A serine, in the sequence motif typical of trypsin-like proteases, marks the site examined here on phosphotrypsin from Bdellovibrio. The binder is a 64-residue minibinder. None of the designs has been made or assayed, so every structure and outcome is computed rather than measured.

Target sequence: MKTKLYVSSLIVLILSACGGYEASYSPVPDDTAIVGGTVTAKDNIISQYVVLIYDNPTKTYCTGALISKRLILTAAHCVGKGAEGLTLAFGLNPLAGQYVMKKAHKVATHDKYKKLNSTERNDIALISMKEDAPAFYRPLTLPDSKFPISKDLIFTAAGYGRISGKKTSADDTQGSGKLRHVDLTISHFSSDETQFYINQEDGKGICNGDSGGPALMRYSGKDYVVGVASAISWTVPGEVKASQKSQYIDNKDLCKDKSIYMNVIKYRQWIDDNSKKLL

Starting binder: MKELEYEYKGRKYRVYASEELDDEDVKELFKDVVDIYPDDDEIYYVFEYNDGGRRYILVIKLID

Predicted structure:
């Protein structure tokens, strides 16, 4: 927002057929994106994989990943009541109006995902489109059972979500909607290996609005989606009195504890089967 | 909250969980949470889908 240093350079526009325009440079380092990440530039290949999913009835949004010309992989909790309410916005900053819209056609949610009897598991869905994604966009590769995923592996998280998990922080005033990415490390897997966990205590991770977004890994010259962002989690210390737990939570950055991804490898068969049904 | 009791890794636990969670899901989540916080006698665990606000609570108390 530094537009005031107009004046200095091309006042001498008299002899130029192209009138001078002084641009204000604002090279602010972006160290707070997707919590602790980086705004994704157009020339970064990540920009070609990720879509914003807007649920019109609730006026909320999630992130998704392109896995074929007409299929988006996302979280089951992101698809609302179905395709009719969803807008798929392809762009770097869709909430600021910089996007190409595609309509959702059909949705498949995992059979064992139970919204009313919520589970932390099986939070995975597919969205189809009747038209191809915009030509700029490319599908990610799905991993098979031989893909080398383990604790301590580094992946890139990408999404349009918030940059802070503080409810009362002034820093959280920009429901951003800009595409961002950050490198994260797998801490461990759930006991059934359908999920993997991220320690976000160092200030890097996913936050609200990043749901459904890909965990990206480059392997053997291809970009893979190995995970689907699902949830955040935290604890309240035992010394916090019951009457003060709500205040403790309200003052905490809830995105600086743990996050949870669905493990795409464990859902590969479900994805394949439901891709055939939707296309 | 509903109340359950589990044994895991030779220890006994009392577990209180949001009513919305299925008992089999609570059992698996309980094991995962204990493995994250193995030294804690009491864990107040919350998870939230990144859709802006549905929260689910698991309270785990060591009782052996």
């Amino acid at each position: 927002m530094k537009t005031k240093l107009y004046v200095s350079s091309l006042i001498v526009l008299i002899l130029s057929a192209c009138g001078g325009y002084e641009a204000s440079y604002s090279p602010v380092p972006d160290d707070t994106a997707i919590v602790g990440g980086t705004v994704t530039a157009k020339d970064n290949i990540i920009s070609q994989y990720v879509v914003l999913i807007y649920d019109n009835p609730t006026k909320t949004y999630c992130t998704g990943a392109l896995i074929s010309k007409r299929l988006i992989l996302t979280a089951a909790h992101c698809v609302g009541k179905g395709a009719e309410g969803l807008t798929l916005a392809f762009g770097l900053n869709p909430l600021a109006g910089q996007y190409v819209m595609k309509k959702a056609h059909k949705v498949a949610t995992h059979d064992k995902y139970k919204k009313l009897n919520s589970t932390e598991r099986n939070d995975i869905a597919l969205i189809s489109m009747k038209e191809d994604a915009p030509a700029f966009y490319r599908p990610l590769t799905l991993p098979d059972s031989k893909f080398p995923i383990s604790k301590d592996l580094i992946f890139t998280a990408a999404g349009y979500g918030r940059i802070s998990g503080k409810k009362t922080s002034a820093d959280d005033t920009q429901g951003s909607g800009k595409l961002r990415h950050v490198d994260l490390t797998i801490s461990h897997f759930s006991s059934d290996e359908t999920q993997f966990y991220i320690n976000q205590e160092d200030g890097k991770g996913i936050c609200n609005g990043d749901s459904g977004g890909p965990a990206l890994m480059r392997y053997s010259g291809k970009d893979y989606v190995v995970g689907v962002a699902s949830a955040i989690s935290w604890t309240v210390p035992g010394e916090v009195k019951a009457s003060q737990k709500s205040q403790y939570i309200d003052n905490k950055d809830l995105c600086k504890d743990k996050s949870i991804y669905m493990n795409v490898i464990k859902y590969r068969q479900w994805i394949d089967d439901n891709s055939k049904k939707l296309l | 909250m509903k109340e359950l009791e589990y044994e895991y890794k030779g220890r006994k636990y009392r577990v209180y969980a949001s009513e919305e969670l299925d008992d089999e899901d609570v059992k698996e989540l309980f094991k995962d949470v204990v493995d994250i916080y193995p030294d804690d006698d009491e864990i107040y665990y919350v998870f939230e889908y990144n859709d802006g606000g549905r929260r689910y609570i698991l309270v785990i108390k060591l009782i052996d």

Substitutions always refer to the binder. Each trial is compared with the working design, the best one up to that point.

## Trial 1: V46I, N50M, D51E

With V46I in strand 3 and N50M and D51E in the following loop, the binder ranks better. The starting design cannot be placed confidently on the target, but this variant can. I46 pairs its backbone with target W234 and packs against it. M50 lies against target I206, C207, N208, S211, A229, A231 and I232, a largely nonpolar patch that plausibly suits methionine. E51 hydrogen-bonds to target S211 and the G209 backbone. All three are kept, though their individual contributions are unknown.

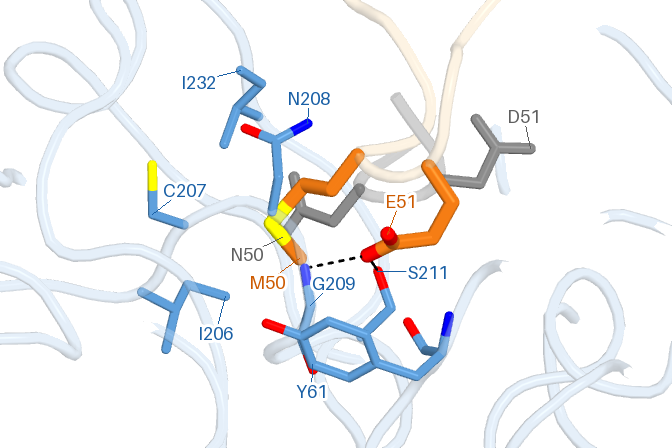
N50M and D51E near target I206, N208, G209 and S211, with old side chains gray, new ones orange and target residues blue. Throughout, dashed lines are the polar contacts of just the one model drawn; some don't hold up in repeat predictions, and the text doesn't count them.

## Trial 2: Y37K, I46L

Combining Y37K, in a loop, with I46L is predicted to be harmful. In the working design, Y37 packs against target T235 and hydrogen-bonds to target K258, while I46 rests on target W234. The variant has no reliable placement. Lysine might be repelled by K258, and leucine favors strands less than isoleucine does, so either could be responsible. Neither is kept.

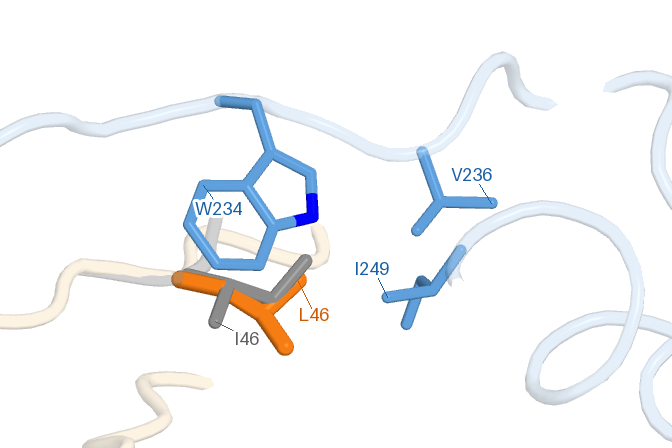
I46L beside target W234, V236 and I249.

## Trial 3: Y49F, M50F

The variant carrying Y49F and M50F ranks worse and is set aside. Y49, at the end of strand 3, normally sits against target H77, Y113, E120 and D123, polar surroundings that may favor its hydroxyl. At position 50, a rigid ring may fit less well than flexible methionine. Both explanations are tentative, since the variant's position on the target is uncertain.

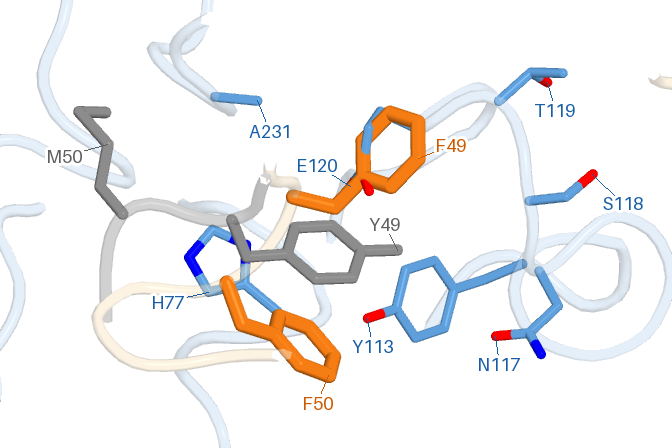
Y49F and M50F laid onto the earlier design's pose, near target H77, Y113, E120 and A231.

## Trial 4: D25Q, R55M

D25Q in helix 1 and R55M in strand 4 together rank far worse. Beforehand, D25 contacts target T119 and R55 lies against target W234; afterwards, no dependable complex is modelled. Each substitution removes a charge, and arginine can interact with a tryptophan ring in ways methionine cannot. The trial does not separate the two, and both are dropped.

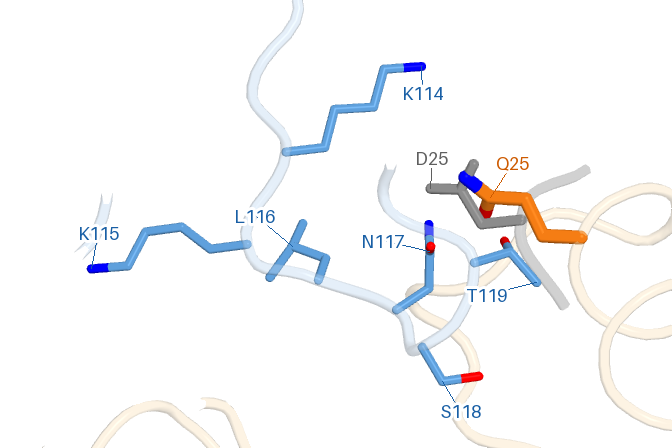
D25Q beside the target stretch from K114 to T119.

## Trial 5: Y45W, I46L

Y45W and I46L, both in strand 3, are predicted to be harmless. W45 loses the tyrosine's hydrogen bond to target S233 but packs against S233 and T235. L46 preserves the pairing and packing with target W234 and also reaches target I249. Leucine is thus tolerated in this setting, which points suspicion in trial 2 toward Y37K. The working design is unchanged.

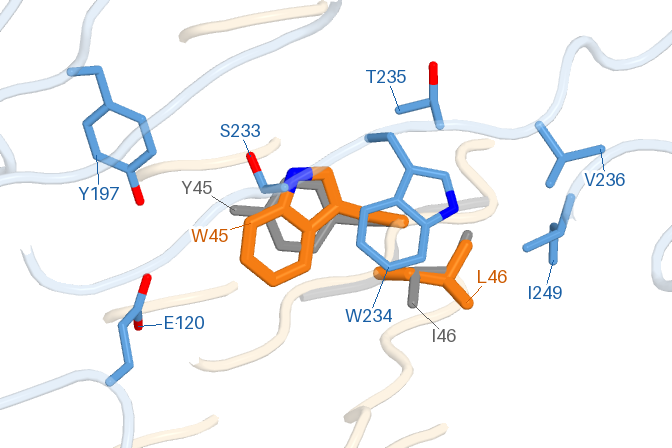
Y45W and I46L with target S233, W234, T235 and I249.

## Trial 6: Y49N, E51D

With Y49N and E51D, the binder is predicted to bind more weakly, and its pose becomes uncertain. Asparagine lacks the ring that Y49 sets against target H77 and Y113. Aspartate retains the charge of E51 but is one carbon shorter, so it may not reach target G209 and S211. Either shortening could matter, and neither is adopted.

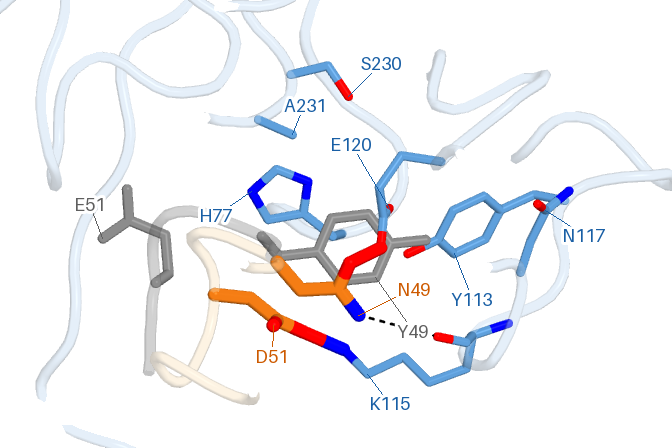
Y49N and E51D, with target H77, Y113, E120 and A231.

## Trial 7: R55N

R55N alone ranks worse. The packing of R55 on target W234 gives way to a model with no trustworthy pose. This isolates position 55 as important. Because the methionine variant of trial 4 also fared badly, the position may need both length and positive charge next to the aromatic ring. R55 stays.

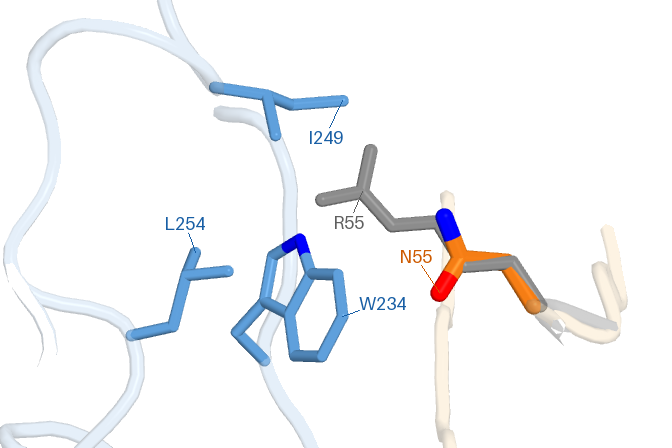
R55N near target W234, I249 and L254.

## Trial 8: Y37R, E51Y

The pair Y37R and E51Y ranks far worse and is discarded. The variant cannot be docked with confidence. Arginine, like lysine earlier, would bring positive charge toward target K258. Tyrosine replaces the carboxylate that bonds to target G209 and S211 with a bulky ring. Both are plausible causes.

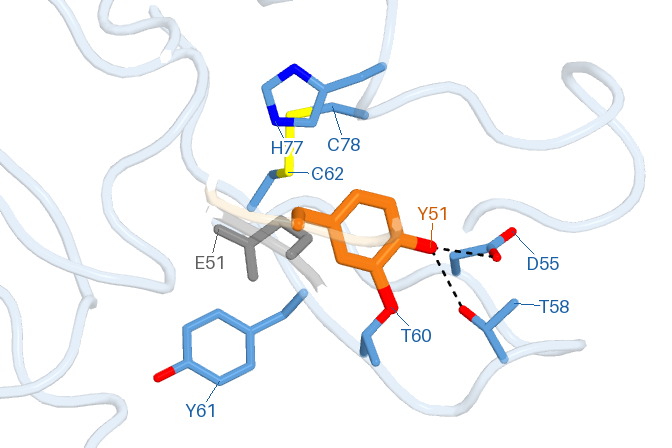
E51Y with target T60, Y61, C62 and H77.

## Trial 9: L21R, I43G

L21R in a loop and I43G in strand 3 are predicted to be harmful together. L21 only grazes target S118, and I43 only grazes target T235, so these contacts hardly explain why the variant loses a well-defined pose. Glycine may destabilize the binder's strand. Neither substitution is retained.

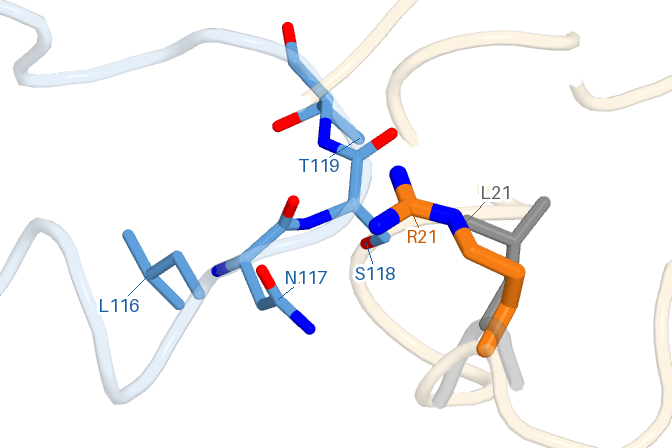
L21R laid onto the earlier design's pose, beside target L116, N117, S118 and T119.

## Trial 10: R54E, I57E

With R54E and I57E in strand 4, the binder is predicted to bind more tightly. Neither original residue has a persistent target contact. E54 merely brushes target L116, E57 makes no lasting contact, and binder E48 stops packing on target I232. The contacts do not account for the gain, though added negative charge may suit nearby target lysines. Both substitutions enter the working design.

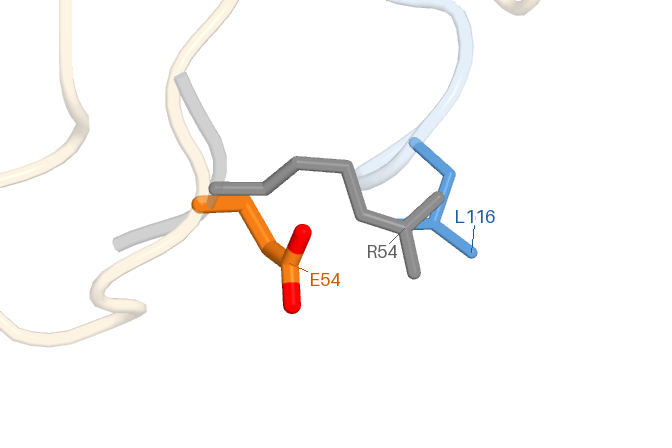
R54E beside target L116.

## Trial 11: I43L, Y45N

I43L and Y45N leave the ranking about the same. The pose shifts, and position 43 trades a faint contact with target T235 for one with target G238. The hydrogen bonds from Y45 to target E120 and S233 disappear, while N45 pairs its backbone with target V236. Binder Y8 and K9 gain hydrogen bonds to target S191, and binder D35 bonds to target H188, but binder D25 and D32 lose contacts. Gains and losses appear to cancel, and the variant is not kept.

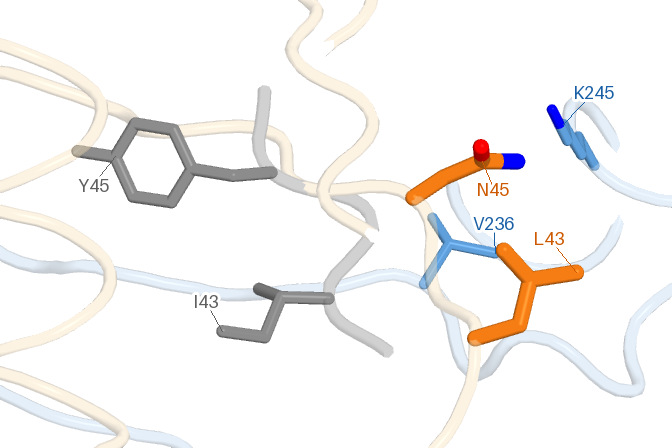
Y45N and I43L with target V236 and K245, the old binder laid onto the new pose.

## Trial 12: Y44E, E48D

Y44E and E48D, both in strand 3, are predicted to be harmless. E44 keeps the tyrosine's backbone pairing with target V236 and adds a salt bridge to target K245. D48 still pairs with target I232 and now packs on it too. Binder D25 and E28 gain hydrogen bonds to target S118 and S191, respectively, but binder M50 loses contact with target I206 and A229, possibly offsetting the gains. The working design stands.

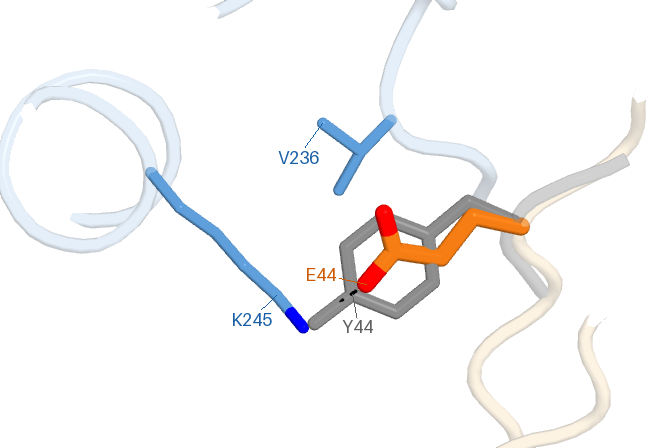
Y44E with target V236 and K245.

## Trial 13: E20D, Y44E

Y44E combined with the loop substitution E20D ranks better. E44 again forms a salt bridge with target K245, and binder E57 now joins it. D20 gives up slight contacts with target L116 and N117, while neighboring binder L21 settles against N117. Binder E28 bonds to target S191, and binder M50 loses A229 but keeps I206. Acidic groups around K245 plausibly help, although Y44E brought no net gain in trial 12 and cannot take sole credit. Both substitutions are carried forward.

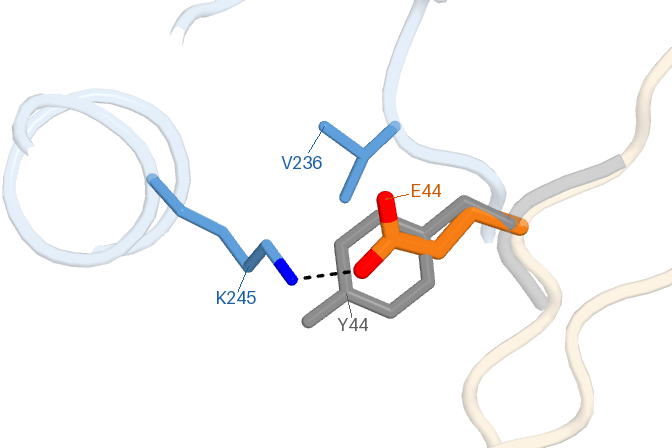
Y44E shown against target V236 and K245.

## Trial 14: G52R

G52R, in the loop after strand 3, is predicted to be helpful. Glycine makes no consistent contact, whereas arginine packs against target H77 and K115. As the only substitution, it accounts for the improvement, probably because its long side chain covers previously unused surface. It is kept.

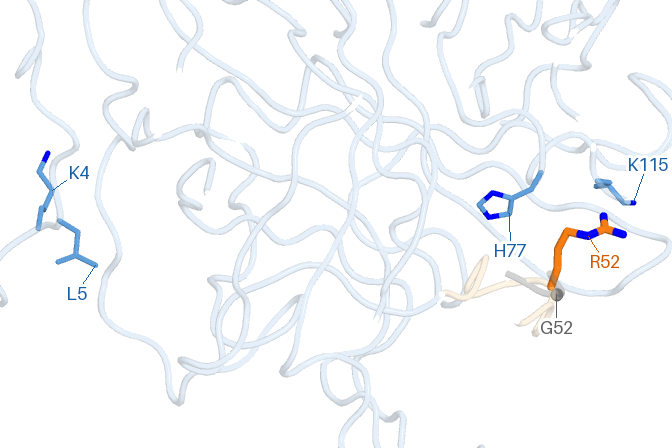
G52R with target H77 and K115.

## Trial 15: D25P, I43Y

The binder with D25P and I43Y ranks better. P25 forfeits the salt bridge that D25 by now makes with target K114, but packs on target S118 and hydrogen-bonds through its backbone to target T119. Proline is often tolerated near the start of a helix and may steady this segment. Y43 turns a marginal contact with target T235 into firm packing. Binder L21, D22 and D32 gain contacts with target T119, N117 and Y197, respectively, while binder E44 stops packing on target V236. Both substitutions are kept, with the credit unresolved.

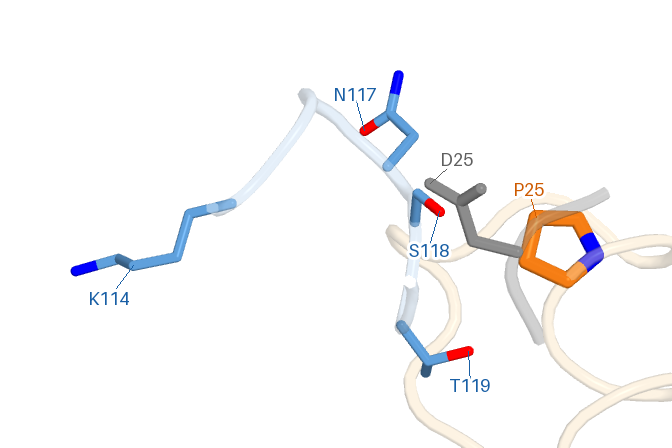
D25P beside target K114, N117, S118 and T119.

## What the predictions favor

The design from trial 15 is the best overall. It ranks far better than the start and has a confidently predicted interface.

Final binder: MKELEYEYKGRKYRVYASEDLDDEPVKELFKDVVDIYPDDDEYEYIFEYMERGERYELVIKLID

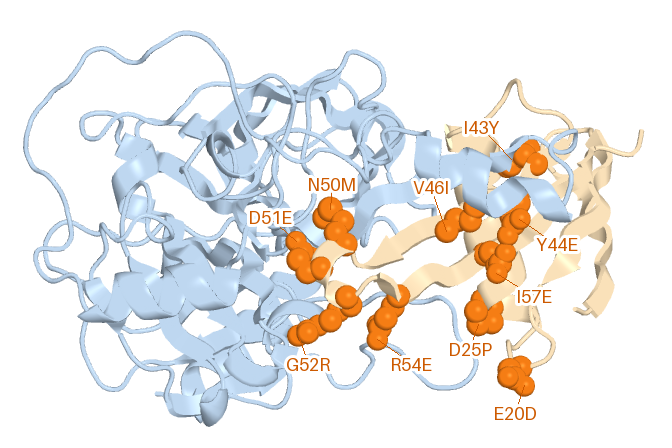
The final complex, with the target pale blue, the binder pale orange and side chains that differ from the start as orange spheres.

The predictions favor a binder strand running along the target's I232 to G238 segment, with backbone pairing from positions 42, 44, 46 and 48. Some side-chain variation is tolerated from 43 to 48. The end of this strand appears less forgiving: it favors tyrosine at 49 against target H77 and Y113, flexible, nonpolar methionine at 50 against target C207 and I232, and glutamate at 51 to reach target S211 and the G209 to S211 backbone.

The clearest individual evidence supports arginine at 52, against target H77, and at 55, against target W234. Around this core, the models favor acidic residues at 44 and 57 for target K245 and at 54 for target K114, tyrosines at 37 and 43 against target T235, and close packing of L21 and P25 on the target's N117 to T119 loop.

The predictions argue most directly against asparagine at 55. Positive charge at 37, glycine at 43, arginine at 21, glutamine at 25, methionine at 55 and the replacements tried for Y49, M50 and E51 are also best avoided, although each was assessed only alongside another substitution.